The binder covered a largely helical, hydrophobic face of Cyclin-A2, a regulator of cyclin-dependent kinases, with polar and charged side chains scattered around the patch. It was a 65-residue minibinder that laid two helices across this surface. All structures and effects on binding described here came from prediction, and none was measured at the bench.

Target sequence: MTIVYSFSFQFLGELSLIDADPYLKYVPSVIAGAAFHLALQTVTGQSWPESLVQKTGYTLESLKPCLLDLQQTYLRAPQHAQQSIREKYKHAKYHGVSLLSPPDTLHA

Starting binder: DKAFDILLELVAPFMKLLDKAAAEAAADADDDDDDEKKYYYKMAKSWIKNGDKIVDTVEKAEKNQ

Predicted starting complex, target first:
Amino acid sequence: MTIVYSFSFQFLGELSLIDADPYLKYVPSVIAGAAFHLALQTVTGQSWPESLVQKTGYTLESLKPCLLDLQQTYLRAPQHAQQSIREKYKHAKYHGVSLLSPPDTLHA
Amino acid sequence: DKAFDILLELVAPFMKLLDKAAAEAAADADDDDDDEKKYYYKMAKSWIKNGDKIVDTVEKAEKNQ
């Protein structure tokens, strides 16, 4: 289970790094927080935990603008011109995390 | 779950490494049109490199459970 979170987290982060619009406006640590929350929600429906609020200083509310952009990136990824990242994370080595269904709503 | 606790401990250091790489990329940016592409290339390398370390650590933790 935890390794699936880790690969989903890495997949989502890599997706954000191919699109300067909108991701240039976010500090990379904010992108990482958004990617981690979205990975948790995708895999088990969980949210950004309080322990990470304490360790990082980021709340779910502070991550929300980037989360909204990343959710759209995730939903639209199959139609993106660049498919090499999705193809990488379809392999069994990565537990096929790019094949997981993106959440339609950002609830936890 | 020890593997999940390990993952949680690795997130903040990972974020710090990314922000450090971004600051270093910004310090190199005096070019005009290519700064954005160079920035994202450096960020992608940092994300993949440090992300691979997270995955390796988590895989070992799960195998030892």

The first step combined F4A, E36L and V55I, and predicted affinity was essentially unchanged. On the binder's first helix, Ala4 gave up the ring's contact with target Leu40 and only grazed Thr2 and Tyr5. On the second helix, Leu36 traded target Ala20 for Leu24, and Ile55 reached target Ser6 as well as Phe7. Gains and losses may have cancelled, and the starting design remained the running best.

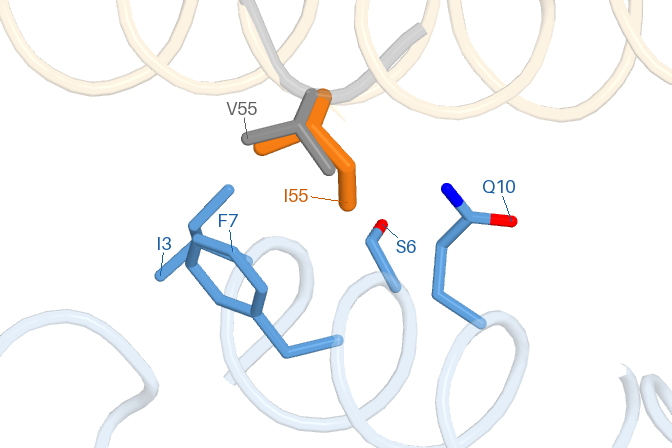
V55I beside target Ser6 and Phe7, with the old side chain gray, the new one orange and target residues blue. The close-ups each come from a single predicted structure, whose polar contacts are dashed; the description keeps to bonds found in a majority of the models.

A3K, D19T and Y40A were strongly disfavored by the calculation, which could no longer place the binder reliably. Binder Ala3 had rested on target Thr2, Asp19 had hydrogen-bonded to the side chain and backbone of target Ser29, and Tyr40 had covered target Leu17, Ala20 and Leu24. Losing either the carboxylate or the large ring could have been costly.

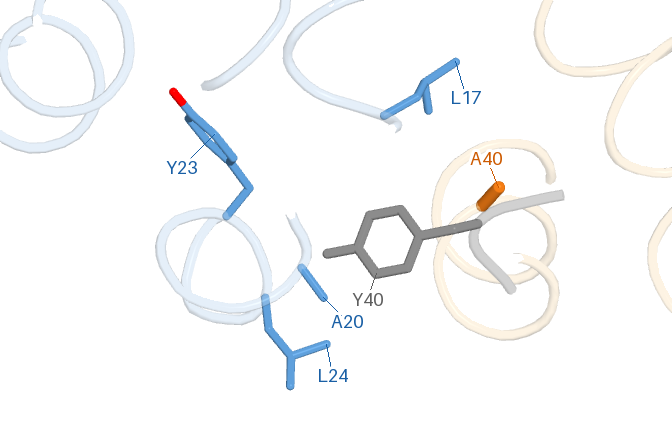
Y40A near target Leu17, Ala20 and Leu24.

With L18K, Y40F and I48L, predicted affinity decreased sharply, and the binding mode became uncertain. Phe40 lacked the hydroxyl that probably formed the hydrogen bond to the backbone of target Leu24, while Lys18 put a charge where leucine had met target Pro28. Leu48 reshaped the side chain that had faced target Glu14.

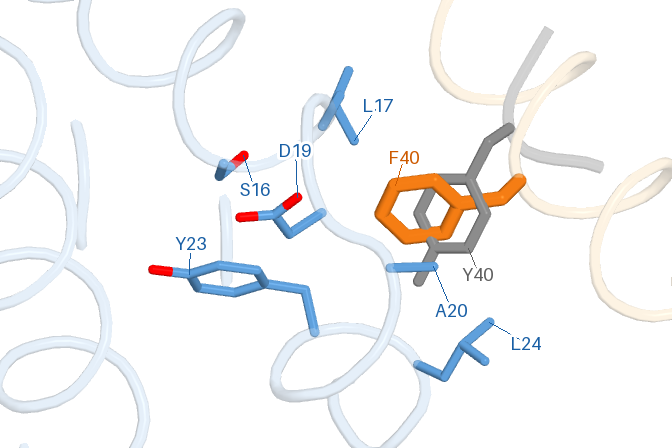
Y40F near target Leu17, Tyr23 and Leu24.

F4L, L7Q and A22M brought a large decrease in predicted affinity. No dependable complex emerged, so any explanation rested on the old contacts. Gln7 introduced a polar amide where leucine had lain against target Phe36, Leu4 removed the ring beside target Tyr5, and Met22 may have crowded target Pro28.

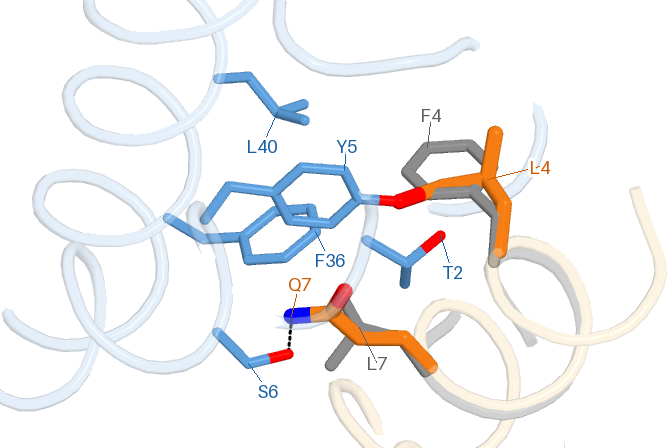
L7Q and F4L near target Thr2, Tyr5 and Phe36.

The calculation disfavored the next step, A3E, L8A and V11I. Binder Leu8 and Val11 had both touched target Phe36 and Leu52. Afterward Ala8 lost Phe36, and Ile11 left Leu52 for target Phe9, suggesting a poorer fit over this hydrophobic pair. Glu3 stayed on target Thr2.

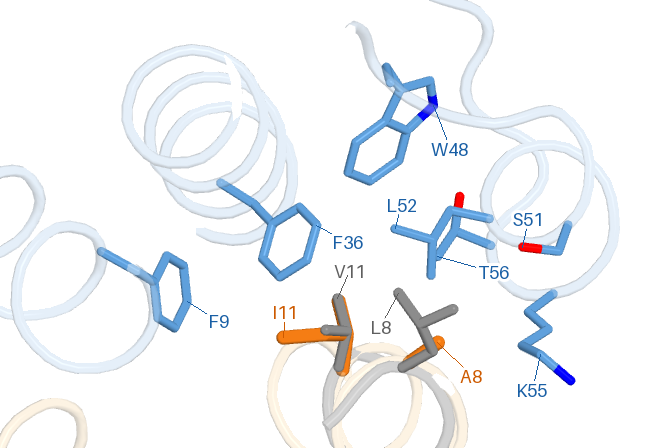
V11I and L8A near target Phe9, Phe36 and Leu52.

For L8K, D19H and E36S, predicted affinity fell steeply, with no trustworthy arrangement of the chains. Lys8 brought a charge to the site on target Phe36 and Leu52, and His19 removed the carboxylate at target Ser29, either of which could explain the decrease. Ser36 shortened the side chain that had met target Ala20.

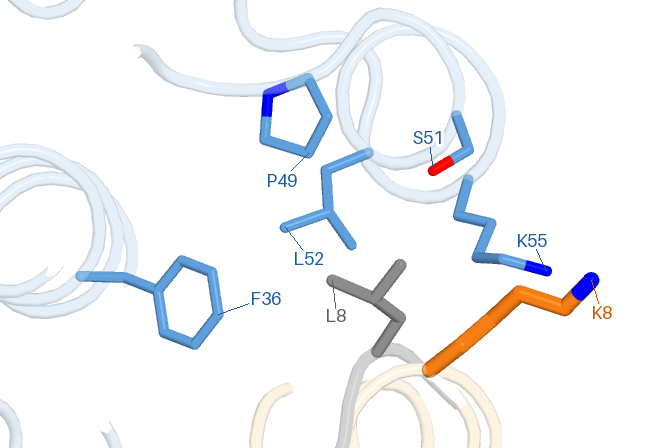
L8K, overlaid on the earlier design's pose, near target Phe36, Leu52 and Lys55.

F14L, Y39V and W47E decreased predicted affinity. Binder Trp47 had spread over target Gly13, Leu17, Ile31 and Ala32 and hydrogen-bonded to Gln10, whereas glutamate only skimmed that mostly nonpolar surface. Leu14 kept target Phe9 but lost Ala32, and Val39 fell short of target Leu24. Thinner hydrophobic coverage was the likely cause.

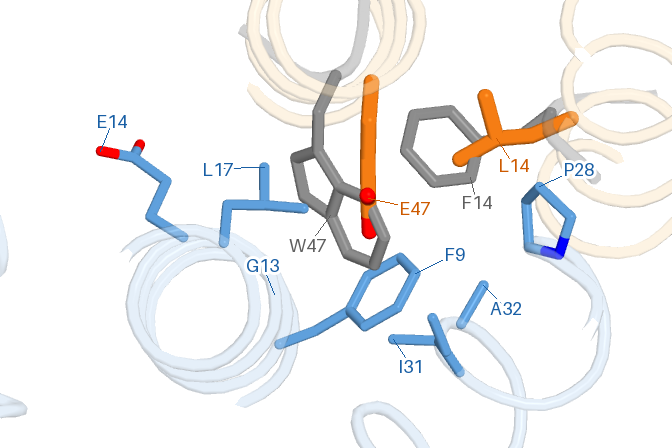
W47E and F14L near target Phe9, Gly13, Leu17 and Ala32.

F4Y, V11Y and D19K were heavily disfavored in the model, which settled on no clear binding mode. Tyr11 may have been too bulky for valine's place against target Phe36 and Leu52, and Lys19 could not accept hydrogen bonds from target Ser29 as aspartate could. Tyr4 added a hydroxyl near target Leu40.

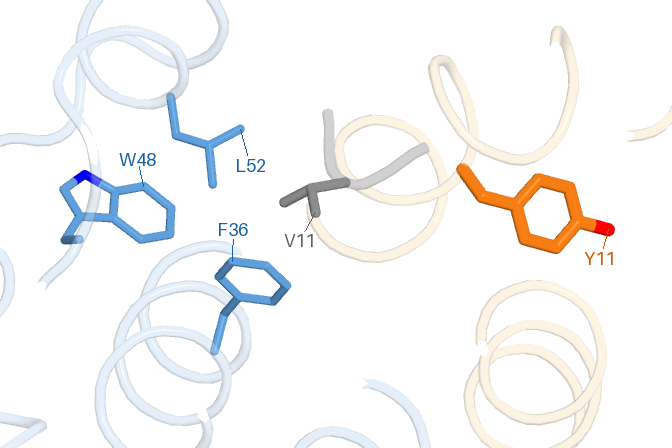
V11Y, overlaid on the earlier design's pose, near target Phe36, Trp48 and Leu52.

A large drop in predicted affinity followed F4T, D19E and E36L. Glu19 still hydrogen-bonded to target Ser29 but lost the bond to its backbone, hinting that side-chain length mattered as well as charge. Thr4 hydrogen-bonded to target Thr2 but left Tyr5 and Leu40, binder Asp1 lost its bond to Thr2, and Leu36 only brushed target Leu24.

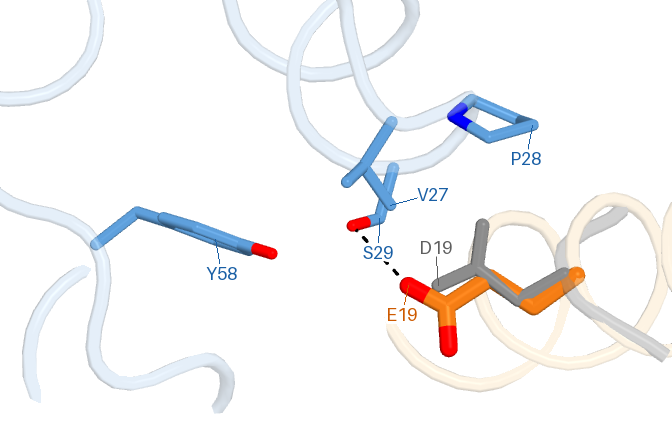
D19E near target Pro28 and Ser29.

A12L, F14Q and E36M were also strongly disfavored by the calculation, leaving the binder's position unresolved. Gln14 put a polar group where phenylalanine had covered target Phe9 and Ala32, a plausible mismatch. Leu12 added bulk near target Lys55 and Thr56, and Met36 removed the charge beside target Ala20.

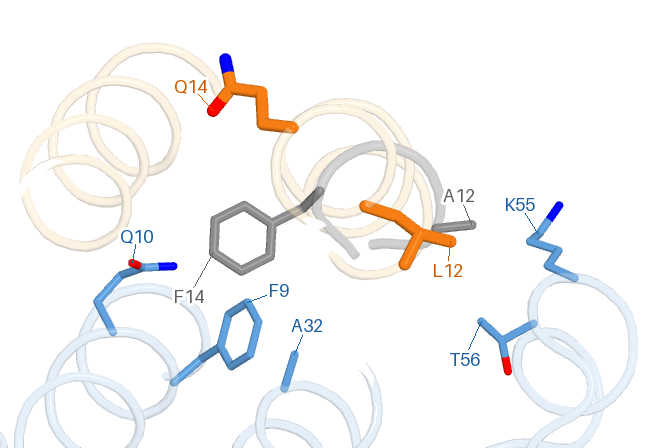
F14Q and A12L, overlaid on the earlier design's pose, near target Phe9, Ala32 and Lys55.

With D1I, F4L and D19W, predicted affinity decreased markedly, and no reliable complex was obtained. Ile1 replaced a hydrogen-bonding partner of target Thr2, Leu4 again removed the aromatic ring, and Trp19 put a bulky indole at target Ser29. Every variant that replaced binder Asp19 had fared poorly, though always alongside other mutations.

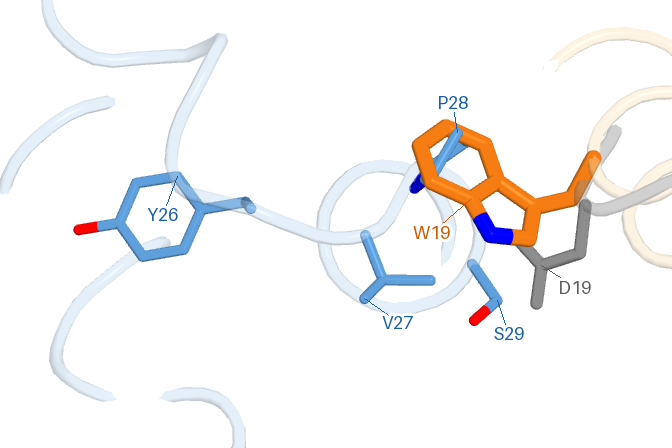
D19W, overlaid on the earlier design's pose, near target Val27, Pro28 and Ser29.

F4L, F14L and I48F lowered predicted affinity. Leu4 retained target Thr2 and Tyr5 but lost Leu40, and Phe48 stayed on target Glu14. Both Leu14 and binder Met15 lost target Ala32, as in the earlier F14L variant. Since F4A had been tolerated in one combination, the uncovered Ala32 was the more consistent suspect.

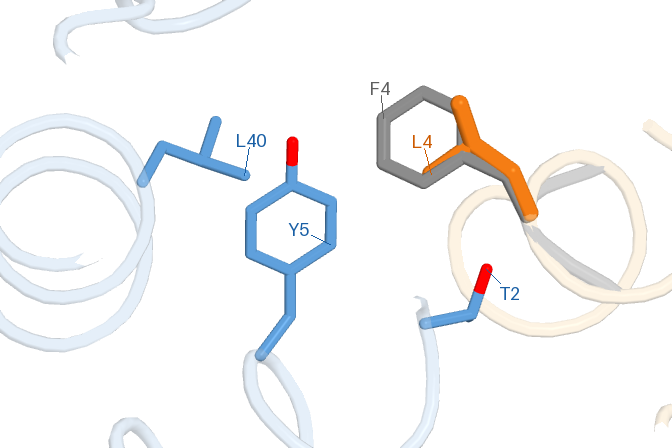
F4L near target Thr2, Tyr5 and Leu40.

L8M, L18A and V55A were favored by the calculation and became the running best. Flexible, nonpolar Met8 kept target Leu52 and exchanged Phe36 for Pro49. Ala18 largely withdrew from target Pro28, while Ala55 still touched target Phe7. Binder Asp52 took over from Trp47 in hydrogen-bonding to target Gln10. The smaller side chains may have let the helices settle, but the contacts did not clearly explain the gain.

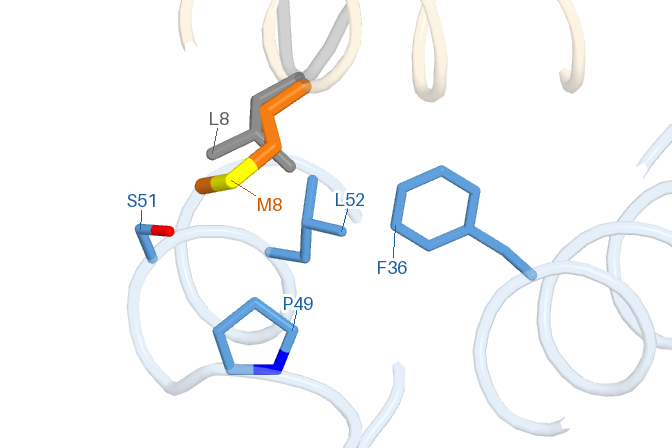
L8M near target Phe36, Pro49 and Leu52.

On that background, A12V, L17K and I48G sharply decreased predicted affinity. Gly48 nearly lost contact with target Glu14, and glycine also tends to destabilize helices. Val12 met target Lys55, while binder Val11 lost target Leu52. Binder position 17 had no lasting target contact before or after, so any effect there was probably indirect.

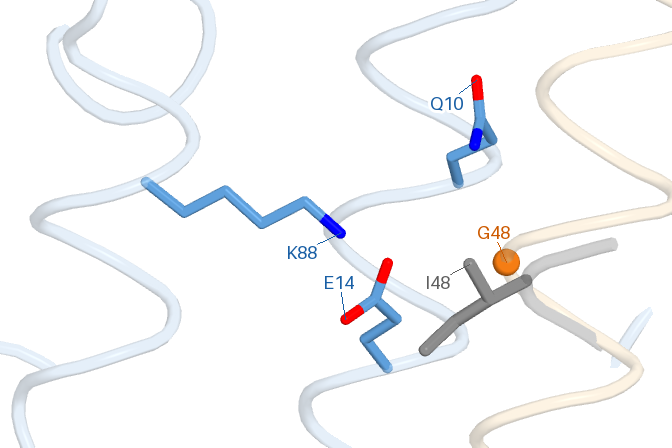
I48G near target Gln10 and Glu14.

Predicted affinity increased with E9D, Y39A and I54M, and all were carried forward into the running best. Where isoleucine had only grazed target Ser6, the longer Met54 reached target Phe9, a plausible hydrophobic gain. Asp9 preserved the salt bridge to target Lys55. Ala39 gave up target Leu24, while binder Tyr40 gained target Tyr23 and moved its hydrogen bond to the backbone of Ser16. Binder Met8 also picked up target Phe36.

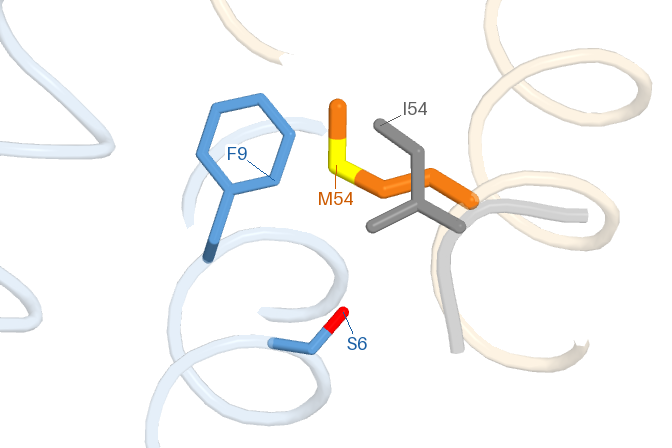
I54M near target Ser6 and Phe9.

The calculation strongly disfavored A3M, A22F and E62K. Binder Glu62 had hydrogen-bonded to the backbone of target Thr2 and Ile3, probably capping the start of that helix, where a negative charge is well suited. Lys62 made no sustained contact. Met3 stayed on target Thr2 and Phe22 added target Leu24 to its Pro28 contact, but binder Leu7 lost target Phe36.

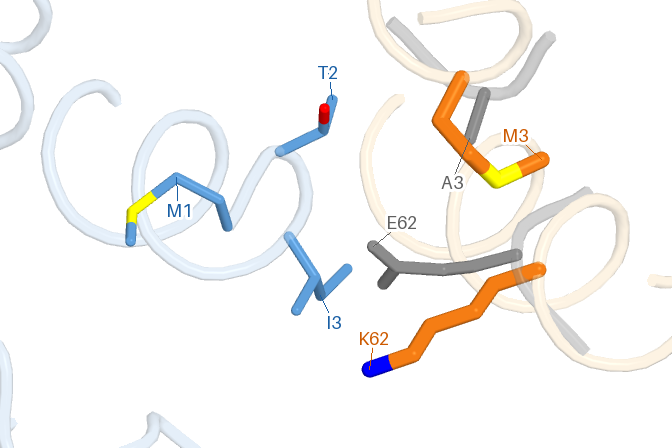
E62K and A3M near target Met1, Thr2 and Ile3.

K2R, E36R and K37R increased predicted affinity and became the running best. Arg37 formed a salt bridge with target Asp21, which lysine had hardly reached. Arg36 lay against target Leu24, as glutamate had by then, and its reversed charge may have suited the nearby acidic loop. Arg2, like the lysine before it, stayed clear of the target.

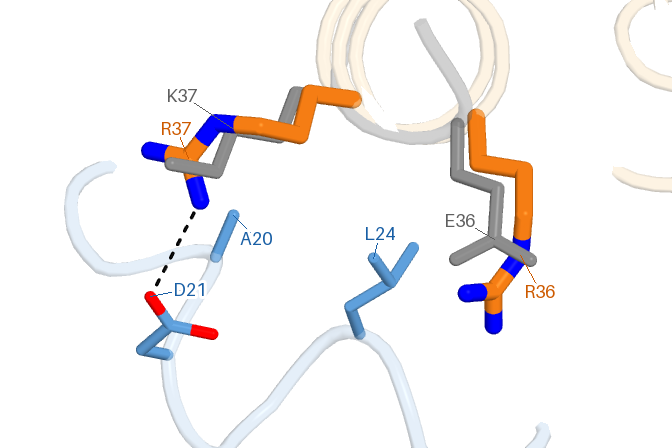
K37R and E36R near target Ala20, Asp21 and Leu24.

That variant was the overall best, carrying K2R, L8M, E9D, L18A, E36R, K37R, Y39A, I54M and V55A. Its interface was confidently modelled, and the calculation favored it far above the start.

Final binder: DRAFDILMDLVAPFMKLADKAAAEAAADADDDDDDRRKAYYKMAKSWIKNGDKMADTVEKAEKNQ

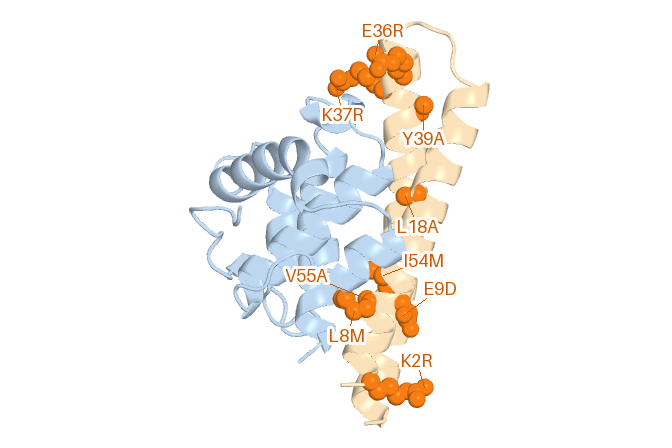
The whole final complex, with the target pale blue, the binder pale orange and side chains that differ from the start as orange spheres.

Because mutations always came in groups, preferences at single positions remained inferences. The predictions favored a hydrophobic center, with binder Leu7, Met8 and Val11 over target Phe36 and Leu52, Phe14 and Met54 on target Phe9, and Met15 against target Ala32 and Trp48. They also favored large aromatics, binder Tyr40 and Trp47, over target Leu17, with Ile48 alongside. At the rim, they favored matched polar partners: binder Asp19 at target Ser29, Glu62 at the backbone of target Thr2 and Ile3, an acid at position 9 for target Lys55, and Arg37 for target Asp21. Alanine sufficed at binder positions 18, 39 and 55. The changes to avoid, as predicted, were polar or charged groups in the hydrophobic center, extra bulk at binder positions 11, 12 or 22, glycine at 48, and replacement of binder Phe14, Asp19, Tyr40, Trp47 or Glu62.